# Side chains at an antibody interface with a Microvirga DUF6894 protein

The target was the DUF6894 domain-containing protein from Microvirga: MRCYFHLVNSHEEILDDQGIEVSDLEDAKAQALVAIEDLREEAIEVGASWHGWRLDIVGPSGRVLLSIPLDPTVH

The starting antibody Fv, with its heavy (HC) and light (LC) chains each numbered sequentially, was: VH: QVQLVQSGAEVKKPGASVKVSCKASGYNSGYYYIHWVRQAPGQGLEWMGYINFSDGEAKYNEKFKGKATMTSDTSASTAYMELSSLRSDDTAVYYCARTGFLPFSSRIYWGQGTTVTVSS VL: DIVMTQSPSTLSASVGDRVTITCKASQSINNRLAWYQQKPGKAPKLLISDASNLQSGVPSRFSGSGSGTEFTLTISSLQPDDFATYFCQQSLKRPMTFGQGTKLEIK

A model of the two together, with the target as the first chain:
């Protein structure tokens, strides 16, 4: 199935208008988690944060199938 | 950590072809883009195209259509670029570069480069 | 695809000079631009992310500015270690695309 991956927060969106073919939602989630870790590491290197951002996995119908926070609470 | 290891240097005659490989090592789930970039002696980087590693779809810089053919082998975690009808001006270092399937990261994993020398 | 165009293609300068390199996008990329440094035989090194965010360990003489379609990389006082090729890359839309590079040479 084709999934779209949007970065969103309360003020702005960065939309994925192309998407990618994945075998199922679990596959899409696994790939998203890899990408999120890359974004977190990049932010740490420059002293930035993805606080308040999430990655929305969106199906062909436009429905949000899963929403993953980029910077969950850490102690 | 992802590392890209390219095949070794090649010396070819004009008119021959060459196939450069780019193997990812480390943990890899297979959903990413592999870009091919060349650098002729004394010159800057020239983007040749990319392949979506998961579905095998390639997009080429117009300059390299008919010259370059990009393929992937997901079971081997390896991308390939074949150059046909080699000319002396194809002499360059050829890099593979991995980007995630999301466009948001600036992180790029680079291969070490493969020197292709075309001598008459 | 978003086409990234750099200028100049080659820049000759002396140690101590202030140099600027420009990068133009074919459409707005907001601030989603990175600058890389590459030396012969080595993998490119990320210098600046999101137009202006200096990476850890990169000297403060490097700076980036711009938004939308036009961006600059500036080296305020050129050092011998800075002679390299520099290129920009956009990360707003898939596929990520690169500028053709600027070779910075000793004069």
């Amino acid at each position: 199935m084709r999934c779209y991956f949007h970065l969103v927060n309360s003020h702005e969106e960065i939309l994925d208008d192309q998407g990618i073919e994945v075998s199922d939602l679990e596959d899409a989630k696994a790939q998203a988690l890899v990408a999120i870790e890359d974004l977190r590491e990049e932010a740490i290197e420059v002293g930035a944060s993805w606080h308040g951002w999430r990655l929305d996995i969106v199906g062909p119908s436009g429905r949000v199938l899963l929403s993953i926070p980029l910077d969950p609470t850490v102690h | 950590q992802v590392q890209l290891v390219q095949s070794g240097a090649e010396v070819k005659k004009p008119g021959a072809s060459v196939k450069v490989s780019c193997k990812a090592s480390g943990y890899n789930s297979g959903y990413y883009y592999i870009h091919w970039v060349r650098q002729a002696p004394g010159q800057g980087l020239e983007w040749m195209g990319y392949i979506n590693f998961s579905d095998g779809e390639a997009k080429y810089n117009e300059k390299f259509k008919g010259k370059a053919t990009m393929t992937s082998d997901t079971s081997a975690s390896t991308a390939y670029m074949e150059l046909s009808s080699l000319r002396s001006d194809d002499t360059a270092v050829y890099y593979c570069a991995r980007t995630g399937f999301l466009p948001f990261s600036s992180r790029i994993y680079w291969g070490q480069g493969t020197t292709v020398t075309v001598s008459s | 695809d978003i086409v990234m165009t750099q200028s100049p293609s080659t820049l000759s300068a002396s140690v101590g000079d202030r140099v600027t390199i420009t990068c133009k996008a074919s459409q707005s990329i907001n601030n989603r631009l990175a600058w890389y440094q590459q030396k012969p035989g080595k993998a490119p090194k990320l210098l600046i992310s999101d137009a202006s965010n200096l990476q850890s360990g990169v000297p403060s003489r490097f700076s980036g500015s711009g938004s939308g379609t036009e961006f600059t990389l500036t080296i305020s006082s050129l050092q011998p270690d800075d002679f390299a090729t520099y290129f920009c890359q956009q990360s707003l839309k898939r596929p990520m695309t690169f500028g053709q590079g600027t070779k910075l040479e000793i004069k």

Every effect on binding described here, like every structure, came from computation rather than experiment.

## The heavy-chain loops

Step 1 checked HC Ser29 to Ala in silico, and it looked like a wash. In CDR-H1, serine had only grazed target Val34, and alanine grazed target Gln31 and Val34. The hydroxyl apparently contributed little, and the starting design remained the incumbent, the best so far.

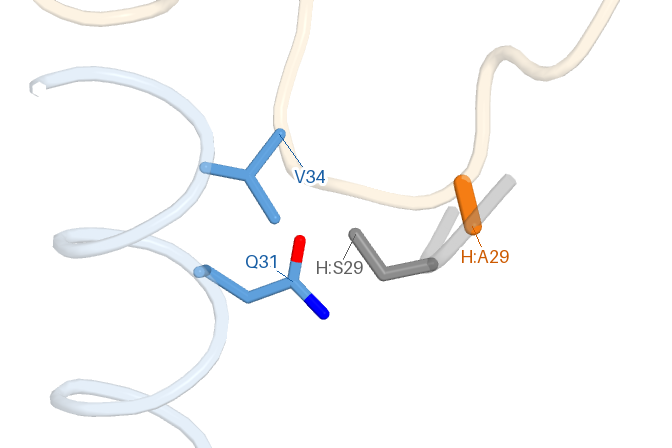
HC Ser29 to Ala beside target Gln31 and Val34, with the old side chain gray, the new one orange and target residues blue. Here and below, any dashes link polar atoms that lie close in one sampled model; the text goes by what most predictions agree on, which may be fewer bonds.

With HC Ser106 to Lys, in step 2, the binder was predicted to bind far less avidly than the incumbent. This CDR-H3 serine had made a backbone hydrogen bond with target Glu42. Lysine might seem a natural partner for glutamate, but the variant could not be placed reliably, so the cause remained uncertain.

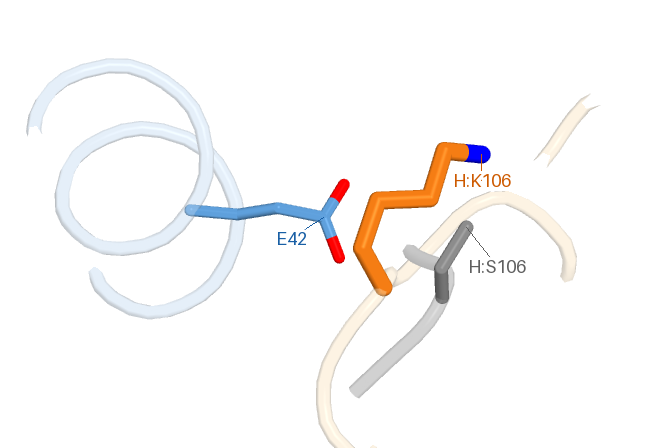
HC Ser106 to Lys near target Glu42, with the variant laid onto the earlier design's pose.

In step 3, the predicted effect of HC Phe104 to Tyr on affinity was beneficial. Phenylalanine had rested against target Leu7, Ile14 and Leu39. Tyrosine kept the Leu7 and Ile14 contacts and added a hydrogen bond to the backbone of target Phe5, although HC Leu102 lost contact with target Leu55. A hydroxyl among hydrophobic residues generally pays only if it finds a partner, which the target's strand seemed to supply. This variant became the incumbent.

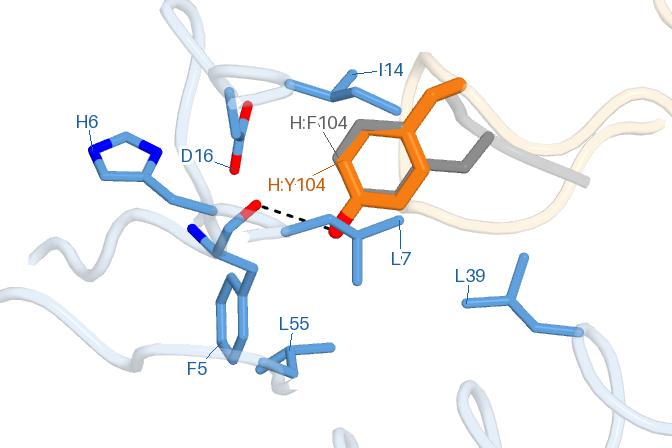
HC Phe104 to Tyr among target Phe5, Leu7, Ile14 and Leu39.

Step 4 paired HC Leu102 to Arg with LC Ser91 to Leu, and in silico this looked like a severe downgrade. HC Leu102 had nestled against target Phe5, Ala35 and Leu39, while LC Ser91, in CDR-L3, had no lasting target contact. The variant gave no dependable structure, and this step alone could not divide the blame.

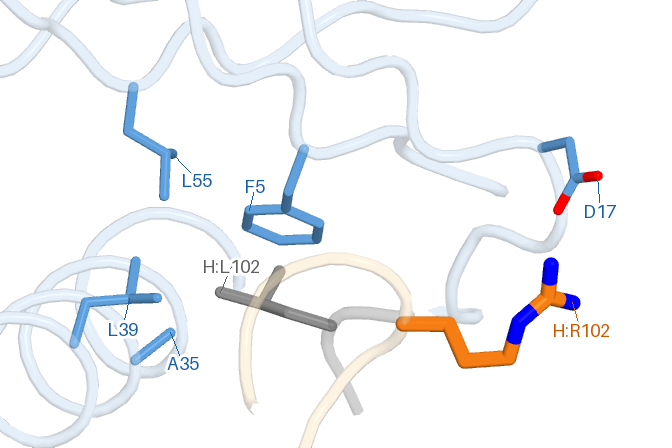
HC Leu102 to Arg with target Phe5, Asp17, Ala35, Leu39 and Leu55.

## The light-chain loops and neighboring CDR-H3

The step 5 binder, with LC Gln55 to Tyr and LC Pro95 to Leu, was expected to bind more avidly than the incumbent. In CDR-L2, glutamine had only brushed target Glu45 and Val46, whereas tyrosine lay against both and against Glu42. Neither residue at LC position 95 held a target contact.

CDR-H1 also shifted: HC Ser29 gained packing with target Val34, and HC Tyr31 traded contact with target Ile20 and hydrogen bonds with Asp27 and Gln31 for packing against Ala30 and Val34. A broad ring covering the helix was a plausible source of the gain, but neither substitution was tested alone. Both were carried forward.

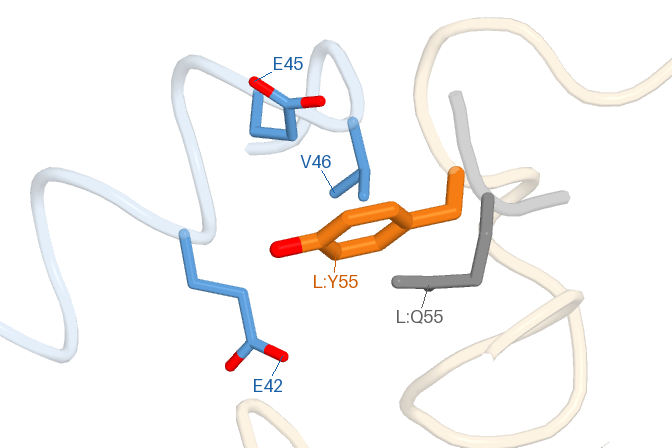
LC Gln55 to Tyr beside target Glu42, Glu45 and Val46.

In step 6, the computed effect of HC Leu102 to Arg alone was strongly detrimental. Leucine had fitted against target Phe5, Ala35 and Leu55; arginine merely skimmed target Asp16, and HC Tyr104 lost its packing with target Ile14. This hydrophobic patch probably could not accommodate a charge, which could also account for step 4.

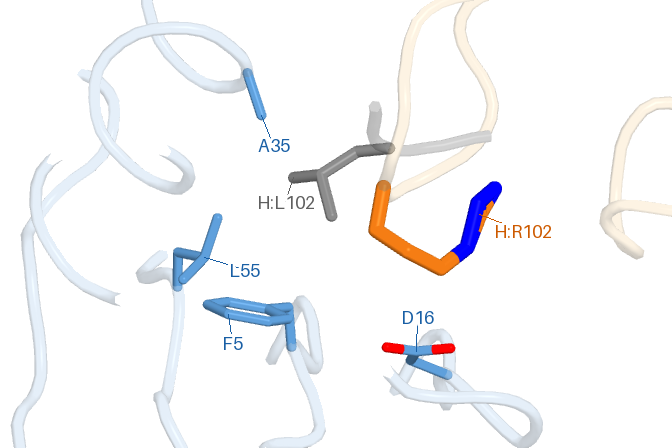
HC Leu102 to Arg with target Phe5, Asp16, Ala35 and Leu55.

Checked in silico in step 7, LC Lys93 to Asn looked like a major downgrade. The CDR-L3 lysine had formed a salt bridge with target Asp17, while the shorter, neutral asparagine scarcely reached target Gln18. New packing between LC Arg32 and target Trp50 did not compensate, suggesting that the charge pair mattered.

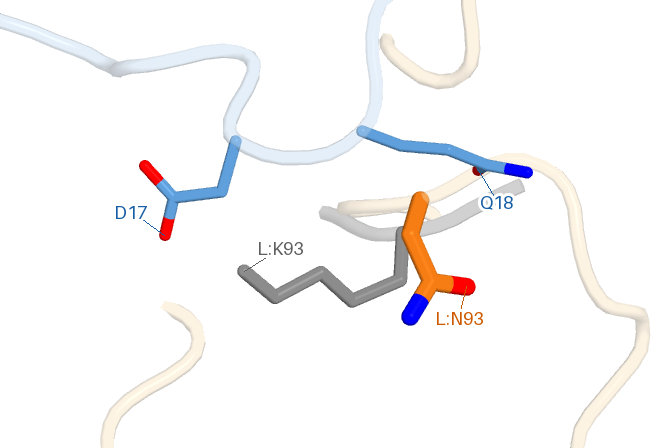
LC Lys93 to Asn near target Asp17 and Gln18.

With LC Leu54 to Phe, in step 8, the binder was predicted to bind less avidly than the incumbent. Both side chains made only glancing contact with target Val46, and elsewhere LC Arg32 lost its packing with target Ile14. The local contacts did not explain the decline.

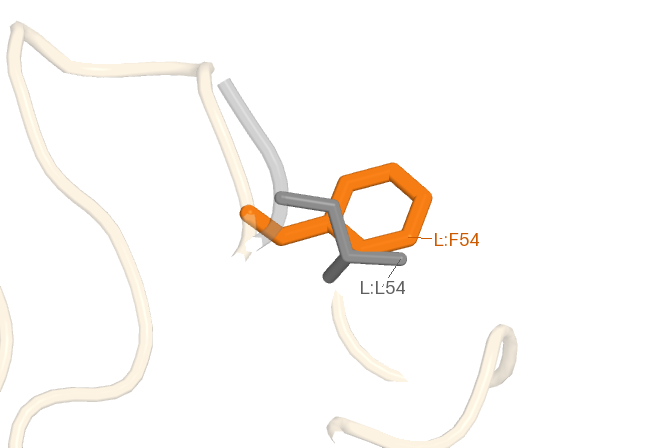
LC Leu54 to Phe, with no target residue close enough to be drawn.

In step 9, no effect on affinity was expected from LC Arg32 to Lys. The CDR-L1 arginine had leaned on target Ile14, whereas lysine lightly touched target Leu7, Ile14 and Trp50, and HC Phe101 lost contact with target Ile20. Another long, positive side chain apparently served about as well, but arginine stayed.

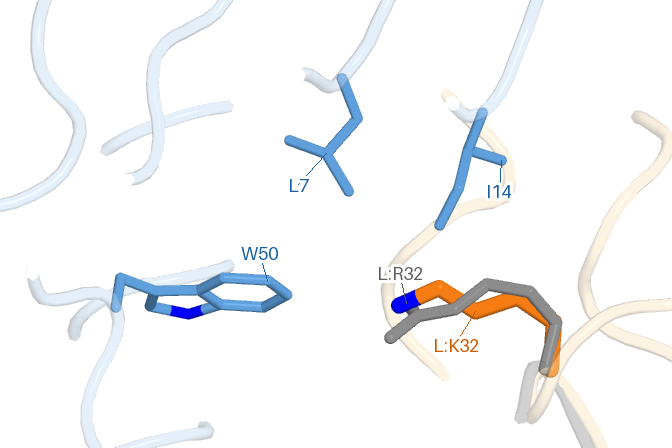
LC Arg32 to Lys near target Leu7, Ile14 and Trp50.

## Along the target's acidic helix

Step 10 checked LC Ser49 to His in silico, and it looked like a large downgrade. This framework serine had sat at the fringe of target Glu42 and Val46. Histidine pressed against Val46, and HC Ser106 gained a hydrogen bond to Glu42. However, LC Asn53 lost its packing with target Val46, LC Tyr55 with target Glu45, and LC Arg32 with target Ile14. The ring probably won its contact by displacing its neighbors.

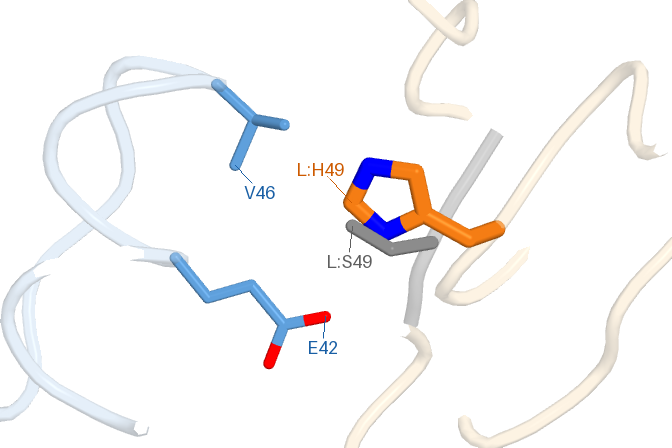
LC Ser49 to His beside target Glu42 and Val46.

The step 11 binder, with HC Gly100 to Tyr and HC Arg107 to Val, was expected to bind far less avidly than the incumbent. Glycine had hardly met target Asp38; tyrosine packed against it and against target Glu42, to which it also hydrogen-bonded. Valine lost the arginine's backbone hydrogen bond with Glu42 and kept no stable contact.

Elsewhere, HC Glu57 gained a salt bridge with target Arg2, and HC Leu102 and Pro103 gained packing. Yet CDR-H1 lost contacts with target Ala30 and Val34, and HC Tyr104 lost its bond to target Phe5. The new contacts apparently could not replace the old, though neither substitution could be singled out.

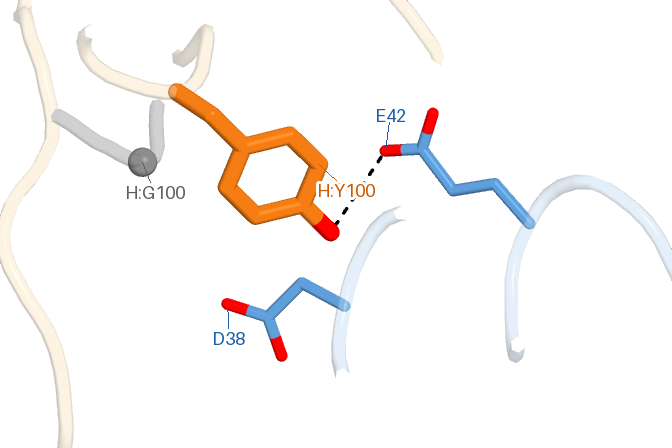
HC Gly100 to Tyr beside target Asp38 and Glu42.

In step 12, LC Tyr55 to Arg had no expected effect on affinity. Tyrosine had covered target Glu42, Glu45 and Val46; arginine kept the Val46 packing and formed a salt bridge with Glu45. Meanwhile, CDR-H1 contacts moved from target Ala30 and Val34 to Asp27 and Ile20. Charge pairing seemed a fair exchange for aromatic packing, and the incumbent kept tyrosine.

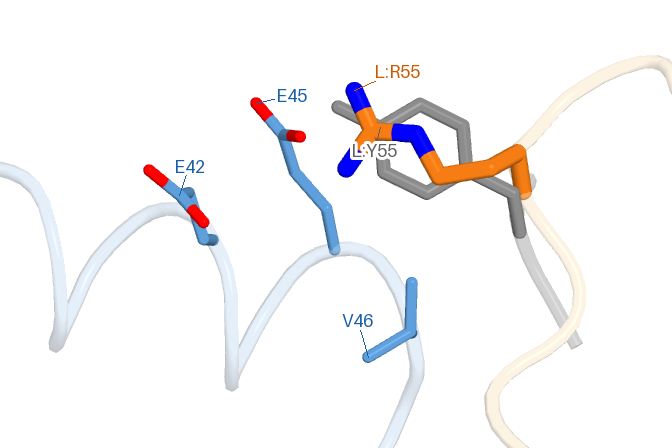
LC Tyr55 to Arg beside target Glu42, Glu45 and Val46.

## Around the target's strands

Checked in silico in step 13, LC Leu92 to Arg looked like a downgrade. The CDR-L3 leucine had only grazed target Ile14, while arginine packed against it and hydrogen-bonded to the backbone of target Leu15. These added contacts did not explain the result, though partly burying a charge may have carried a cost.

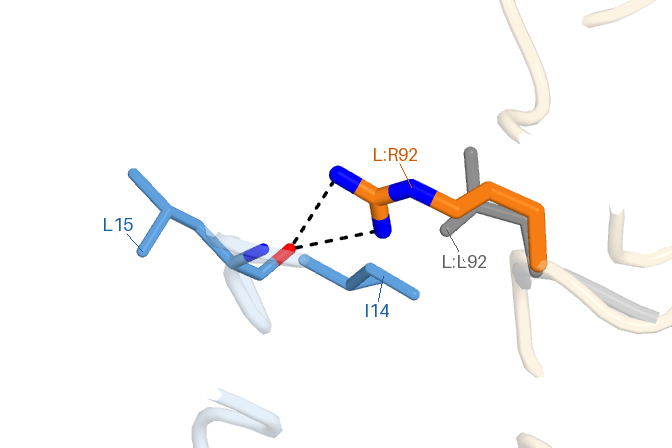
LC Leu92 to Arg near target Ile14 and Leu15.

With HC Tyr104 to Phe and LC Tyr55 to Arg, in step 14, the binder was predicted to bind far less avidly than the incumbent. Phenylalanine lay against target Phe5, Leu7 and Ile14 but lacked tyrosine's hydrogen bond to the Phe5 backbone. LC Arg55 paired with target Glu42 and Glu45 and retained Val46, while LC Arg32 lost target Ile14. Since the same arginine had been neutral in step 12, the missing HC Tyr104 hydroxyl was the likelier cause, in agreement with step 3.

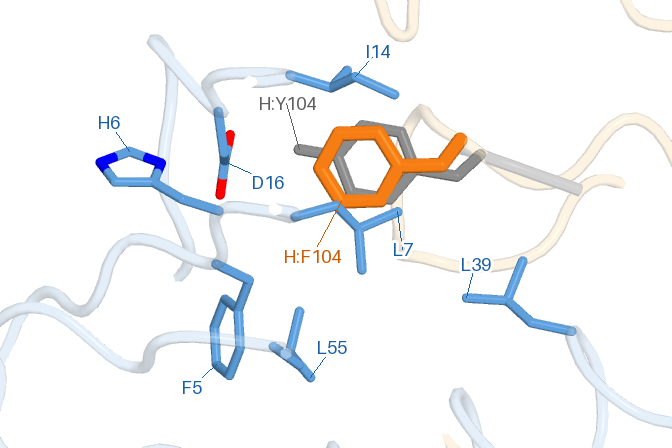
HC Tyr104 to Phe among target Phe5, Leu7, Ile14 and Leu39.

In step 15, no effect on affinity was expected from LC Leu92 to Val. Leucine's faint contact with target Ile14 disappeared, and CDR-H1 exchanged target Ala30 and Val34 for Ile20, Val22 and Asp27. The position seemed to tolerate a smaller nonpolar residue better than arginine, and leucine was retained.

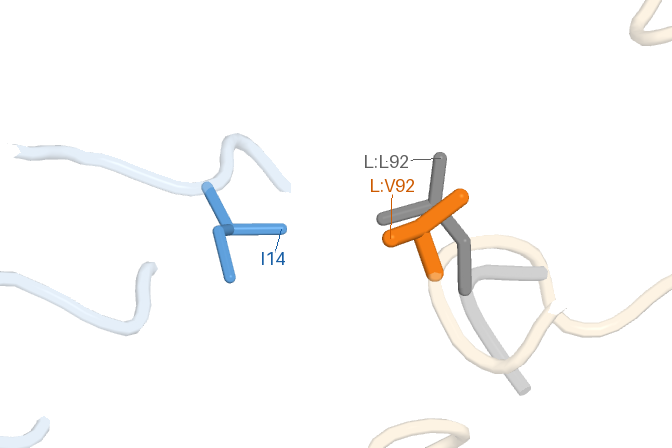
LC Leu92 to Val near target Ile14.

## CDR-L2 and CDR-H3 beside the helix

Step 16 checked LC Leu54 to Arg in silico, and it looked like a wash. Arginine, like leucine, only skirted target Val46, and the incumbent stood. Because phenylalanine had fared worse here, the position perhaps influenced loop shape more than direct contact.

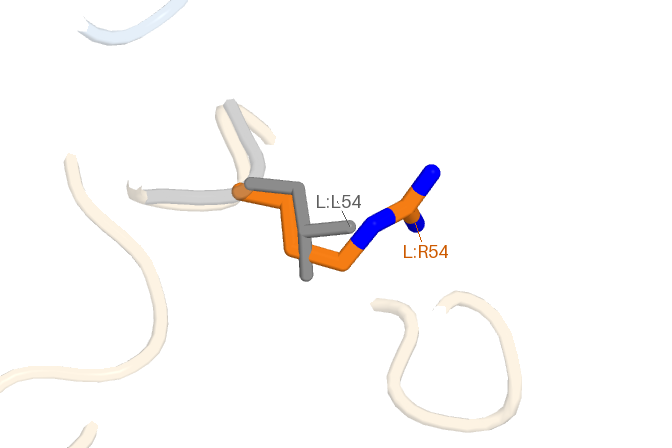
LC Leu54 to Arg, with no target residue near enough to be shown.

The step 17 binder, with HC Phe101 to Pro, was predicted to bind more avidly than the incumbent. Phenylalanine had spread across target Phe5, Ile20, Gln31, Ala32 and Ala35. Proline sat compactly on the helix at target Gln31, Val34 and Ala35, and HC Tyr104 gained packing with target Leu39. Proline restricts the backbone, so it may have steadied CDR-H3 in a shape that seated its neighbors better. The substitution was kept.

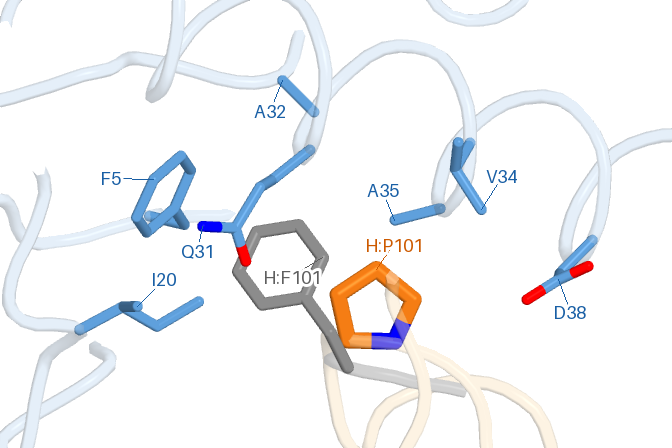
HC Phe101 to Pro among target Phe5, Ile20, Gln31, Val34 and Ala35.

## The whole interface

The best design overall carried HC Phe101 to Pro, HC Phe104 to Tyr, LC Gln55 to Tyr and LC Pro95 to Leu. Its interface was modelled with confidence, and it was predicted to bind far better than the start.

Its sequence was: VH: QVQLVQSGAEVKKPGASVKVSCKASGYNSGYYYIHWVRQAPGQGLEWMGYINFSDGEAKYNEKFKGKATMTSDTSASTAYMELSSLRSDDTAVYYCARTGPLPYSSRIYWGQGTTVTVSS VL: DIVMTQSPSTLSASVGDRVTITCKASQSINNRLAWYQQKPGKAPKLLISDASNLYSGVPSRFSGSGSGTEFTLTISSLQPDDFATYFCQQSLKRLMTFGQGTKLEIK

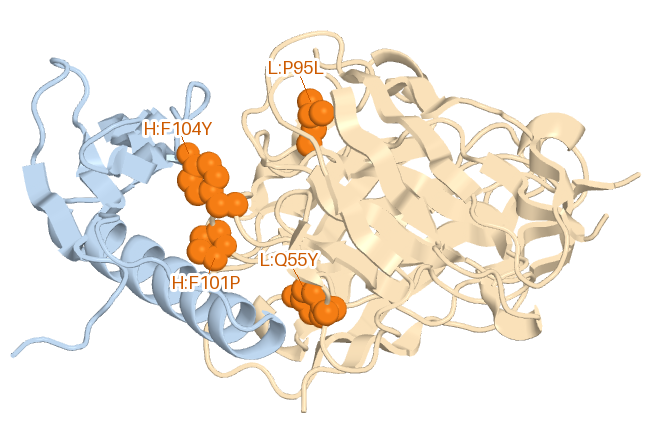
The final complex, with the target pale blue, the binder pale orange and side chains that differ from the start as orange spheres.

The predictions favored a CDR-H3 fitted to the hydrophobic surface between the target's strands and helix. That meant compact proline at HC 101, nonpolar leucine at HC 102 against target Phe5, Ala35 and Leu55, and tyrosine at HC 104. In the final model, the tyrosine packed against target Leu7, Ile14 and Leu39 and hydrogen-bonded to the backbone of target Phe5 and Asp16.

Around this core, they favored partners for the target's acidic residues. LC Lys93 paired with target Asp17, the untested LC Arg94 with target Asp16, and HC Arg107 with target Glu41 and Glu45, while HC Ser106 and Arg107 made backbone hydrogen bonds with target Glu42. At LC 55, either tyrosine or arginine suited the helix around target Glu45 and Val46.

The predictions disfavored removing the HC Tyr104 hydroxyl or the LC Lys93 charge, and placing a ring at LC 49 or LC 54. Despite the target's acidity, they also disfavored arginine at HC 102 or LC 92 and lysine at HC 106. Extra contacts alone were a poor guide: the favored designs preserved the hydrophobic core and gave polar groups specific partners.